Biochemist: The target is the doublecortin domain of the Caenorhabditis elegans kinase ZYG-8: KRLRFYRNGDQYFKGIQYALQSDRVKSMQPLMEDLMKTVICDSTALPHGIRHIFTIDGAQRITSVDQFEDGGGYVCSSTDAFKPVDYS

The starting design is an 82-residue minibinder: SMSRAEIKRAAKELAEEILERLAEAEEAGDDDAWLVIAQEAWRRLFDLGEEGDPKQKEFRKPVQLAENREEAVEVLRRVRDQ

Co-folded model of the target and the binder:
Amino acid sequence: KRLRFYRNGDQYFKGIQYALQSDRVKSMQPLMEDLMKTVICDSTALPHGIRHIFTIDGAQRITSVDQFEDGGGYVCSSTDAFKPVDYS
Amino acid sequence: SMSRAEIKRAAKELAEEILERLAEAEEAGDDDAWLVIAQEAWRRLFDLGEEGDPKQKEFRKPVQLAENREEAVEVLRRVRDQ
């Protein structure tokens, strides 16, 4: 699956592409570890790292890697408060 | 633990390997393989950069620049040629 990840509240970050390798990434923790090794994890934008991942509309919190859809956009957040900005 | 010289050598060898693999994926038109190889590169370079490399932010760019492959390749070339 090919995904795109954004930073919560940051409408100017273009997002990063991520290829979900299901044979290596089997749960949310290794996924978040991969993402924290990228430029998405800026100490200003995400001061506590990635603690939550939301659907791009903020309607759902992703709690399992099975919830990701190919081509989907998702928002990484240090807090549980989704900020509705134009991510796309 | 690795010395600074050993880290630099490892980073240069990694960049050379990755550039060859990215070129093969691009020539094959395999966009999924290209992205997977780029993600491998940023993970491995990030781990080397934890040893104190001052250009650590540039090593992270390959994934962010997946839509701009030229910039991702340029970062790896700088690592190879340092």

How does it sit?

Structural biologist: Every structure and binding effect here is a prediction, not an experimental finding. The binder's second helix makes most of the interface: L35 and Q39 lie against the target's Q17–A19 strand, and W42 and F46 rest on K37 in a target helix. Binder D32, D47 and E67 form salt bridges with target R2, K37 and R4, respectively.

Biochemist: Call the best design at each step the parent sequence. In the first trial, would D31E, Q39G, W42R and R60A be preferred over it?

Structural biologist: No, predicted binding is far weaker, with no reliable placement. Glycine cannot supply Q39's hydrogen bond to the target's A19 backbone, and R42 would bring positive charge near target K37. Either could hurt.

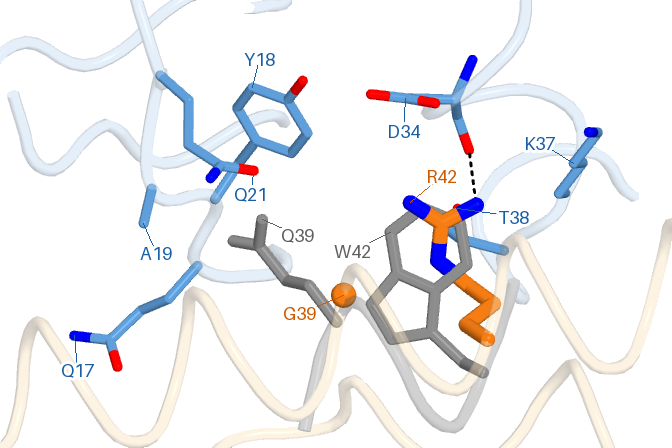
W42R and Q39G, with old side chains gray, new ones orange, and target residues including A19 and K37 blue. Here and below, any dashes link polar atoms that lie close in one sampled model; the discussion ignores those that don't recur across predictions.

Biochemist: V63I with E67T: good or bad for binding?

Structural biologist: Neither; predicted binding holds steady. Binder loop position 67 trades its salt bridge with target R4 for contact with target I16, while I63 remains peripheral. That bridge seems dispensable here.

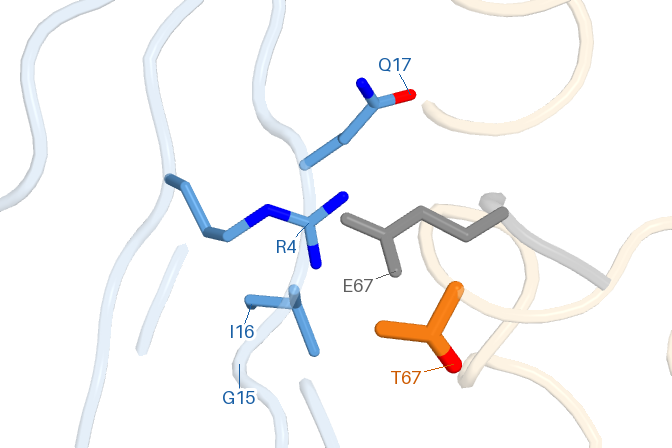
E67T near target R4 and I16, with the old binder laid onto the new pose.

Biochemist: Would K61Y make it bind any differently?

Structural biologist: Essentially no, as modelled. Both side chains only graze target V39 from helix 3, and the parent sequence stays.

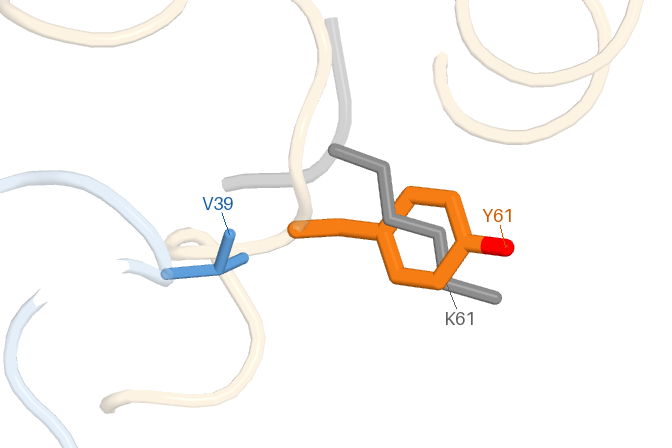
K61Y beside target V39.

Biochemist: Is L35Y with V63M a stronger binder or a weaker one?

Structural biologist: Far stronger in the prediction, and it becomes the parent sequence. Y35 keeps target R2 and A19 but loses Q17, while M63 has no lasting contact. Elsewhere, binder R43 and R60 gain salt bridges to target D34 and D42. Those might help, but the substituted residues' own contacts don't explain the gain.

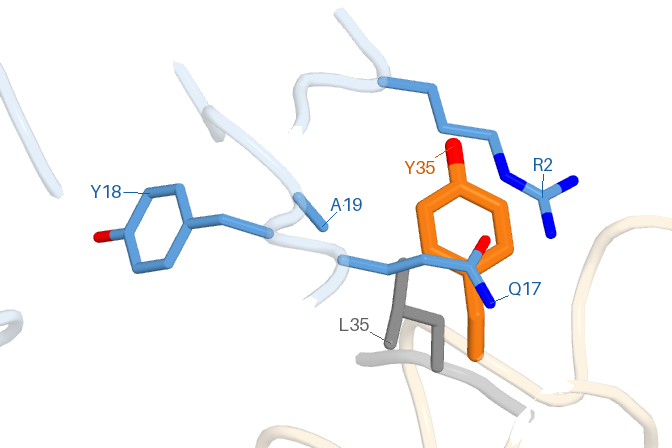
L35Y near target R2, Q17 and A19.

Biochemist: Would R60A alone be preferred?

Structural biologist: Yes, it is predicted to bind slightly better and is kept. Alanine in helix 3 gives up the bridge to target D42 and a hydrogen bond to the target's K37 backbone. Binder V36 regains target Q21, and E67 switches from target R4 to K14, but why the balance improves is unclear.

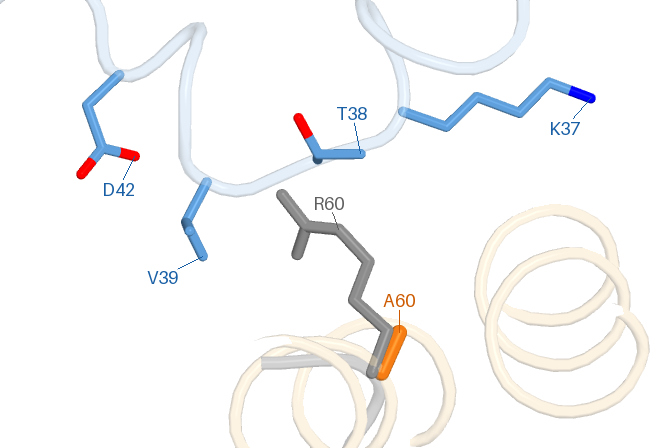
R60A near target K37 and D42.

Biochemist: D32Y, Q39L, F46E and Q64S: good idea or bad?

Structural biologist: Bad; computed binding drops sharply, and no convincing complex forms. The new side chains cannot reproduce D32's salt bridge to target R2 or Q39's hydrogen bond. Serine may also be too short to reach the target backbone at K37 and V39, as Q64 does in the parent sequence.

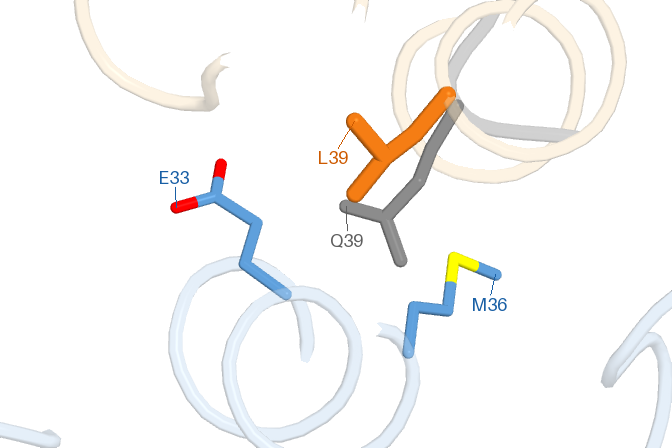
Q39L with target E33 and M36, the old binder laid onto the new pose.

Biochemist: Would D31E, Y35L, K61Y and E74R change binding?

Structural biologist: Yes, it is modelled as slightly stronger, and all four carry forward. Where Y35 touches only target R2, leucine also covers Q17, Y18 and A19. Y61 adds target T38 to the lysine's V39 contact. E31 and R74 make no steady contact, so broader packing is plausible, though no substitution is isolated.

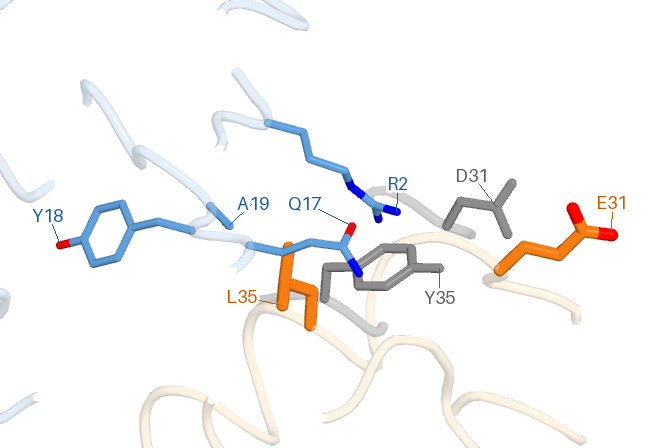
Y35L and D31E with target R2 and Q17–A19.

Biochemist: Stronger or weaker with V36W, Q39F, F46W and Y61V?

Structural biologist: Far weaker, by prediction. It still docks, and the larger aromatics touch more target residues. However, F39 loses the hydrogen bond to target A19, V61 loses target T38, and binder L35 and W42 leave target Y18. Bulk apparently cannot replace that fit.

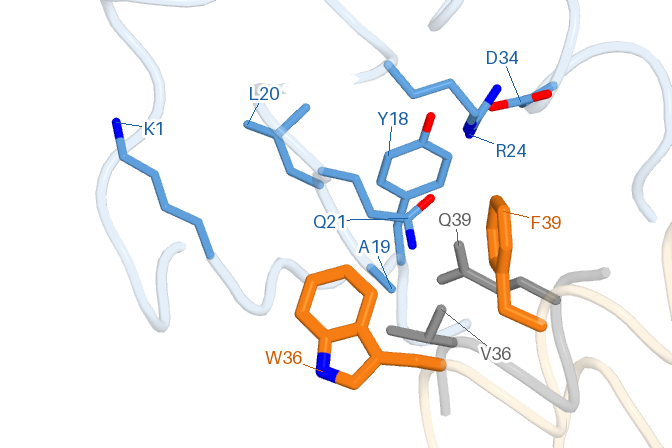
Q39F and V36W near target Y18, A19 and Q21.

Biochemist: Would W34Q, Q39W, F46W and E67H beat the parent sequence?

Structural biologist: No, the parent sequence is expected to bind far better. The variant's position is uncertain, so I can only suspect crowding at binder position 39 and the loss of E67's bridge to target R4.

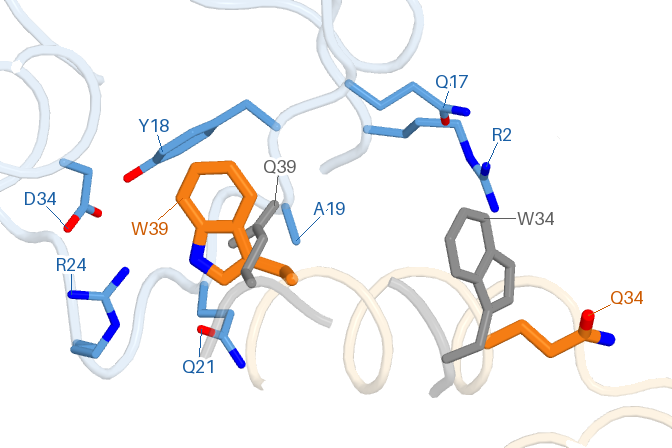
Q39W and W34Q with target R2, Y18 and A19.

Biochemist: Is L35T good or bad for binding?

Structural biologist: Bad; predicted affinity falls. Threonine hydrogen-bonds to target R2 and still touches A19, but loses Q17 and Y18. This strand surface seems to prefer leucine's longer, nonpolar reach.

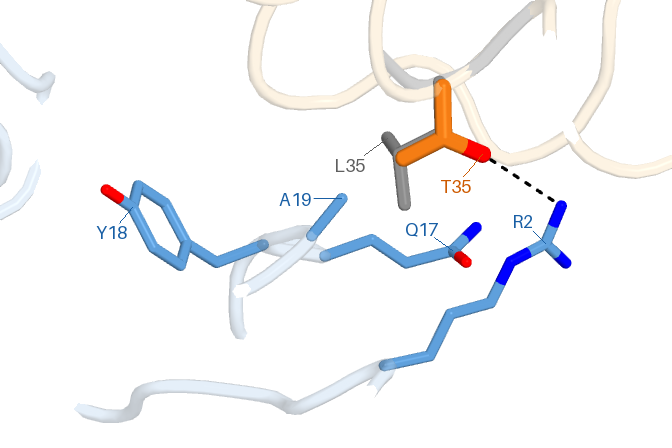
L35T against target R2 and Q17–A19.

Biochemist: Would Q39F, F46Y and Q64L make a difference?

Structural biologist: Yes, modelled binding is far weaker, without a trustworthy pose. Both glutamines hydrogen-bond to target backbone in the parent sequence, which their nonpolar replacements cannot do. That is a likely cause.

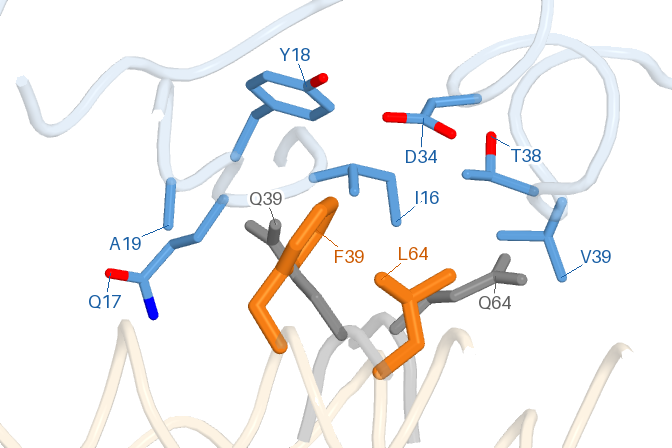
Q64L and Q39F with target A19, T38 and V39.

Biochemist: Which describes F46Y with Y61F, stronger or weaker?

Structural biologist: Neither; predicted binding is equivalent, so the parent sequence stands. Binder ring 46 still leans on target K37, and ring 61 on target T38 and V39. The hydroxyls appear to matter little.

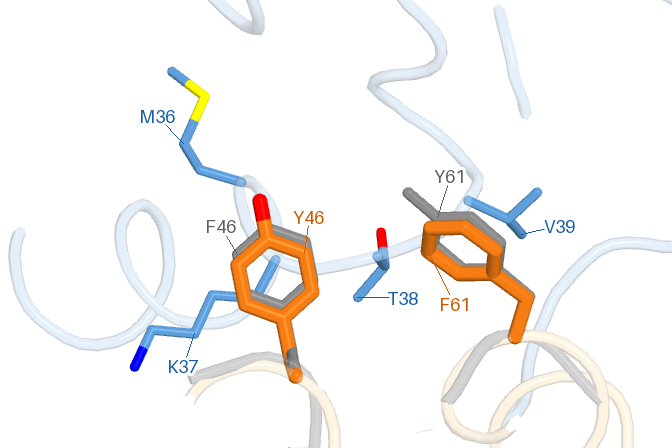
Y61F and F46Y beside target K37, T38 and V39.

Biochemist: Would V36E, Q39G, W42R and F46Y be preferred?

Structural biologist: No, computed binding is far worse, with no settled arrangement. Removing Q39's side chain and W42's ring, which covers target Y18, D34 and T38, probably strips out the centre of the interface.

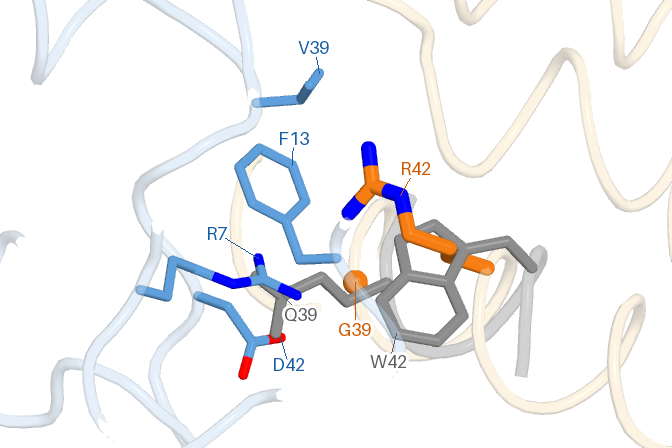
W42R and Q39G with target F13, V39 and D42, the old binder laid onto the new pose.

Biochemist: A5E, V36E and M63V: good idea or bad?

Structural biologist: Good; predicted affinity rises slightly, and all three are kept. E36 preserves valine's contact with Q21 in a target loop and adds a hydrogen bond to it. Binder positions 5 and 63 have no persistent contact before or after, so that bond is a plausible, unproven explanation.

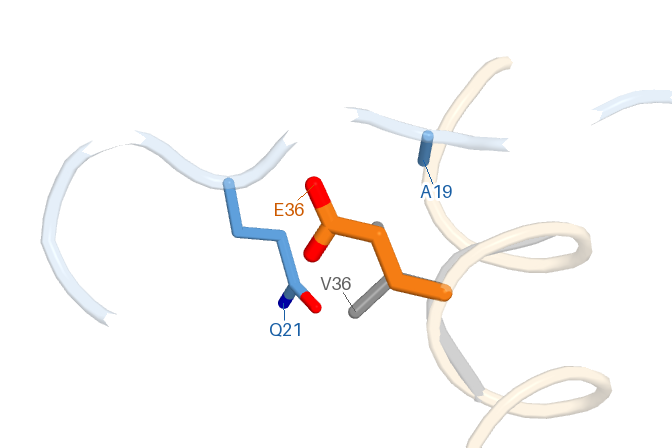
V36E near target A19 and Q21.

Biochemist: Which design is best overall?

Structural biologist: That one, predicted to bind far better than the start: SMSREEIKRAAKELAEEILERLAEAEEAGDEDAWLEIAQEAWRRLFDLGEEGDPKQKEFAYPVQLAENREEAVRVLRRVRDQ

It carries A5E, D31E, V36E, R60A, K61Y and E74R. L35Y and V63M are both reversed, despite accompanying the largest predicted gain.

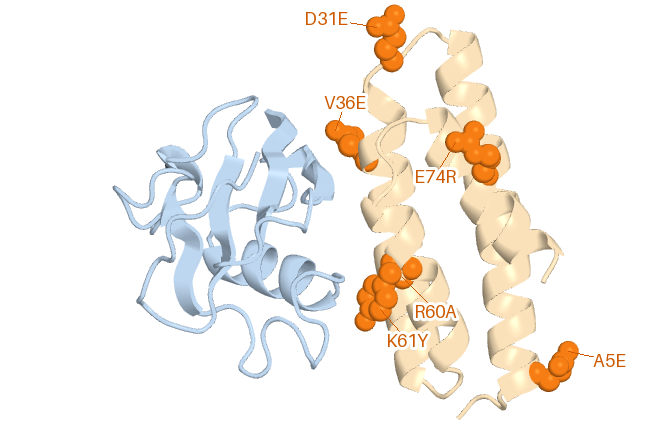
The final complex, target pale blue and binder pale orange, with side chains that differ from the start as orange spheres.

Biochemist: So what does this target want?

Structural biologist: The predictions favor glutamines at binder positions 39 and 64, bonding to target backbone, with leucine at 35 across the strand and tryptophan at 42 against target Y18. Phenylalanine or tyrosine suits 46 and 61. Around these, binder D32, D47 and E67 pair with target R2, K37 and R4, binder R43 with target D34, and binder E36 with target Q21.

They disfavor threonine at 35 and, above all, combinations that replace Q39 with glycine or a hydrophobic residue. Every such trial fares far worse, although Q39, W42 and Q64 are never changed alone, so their individual importance remains an inference.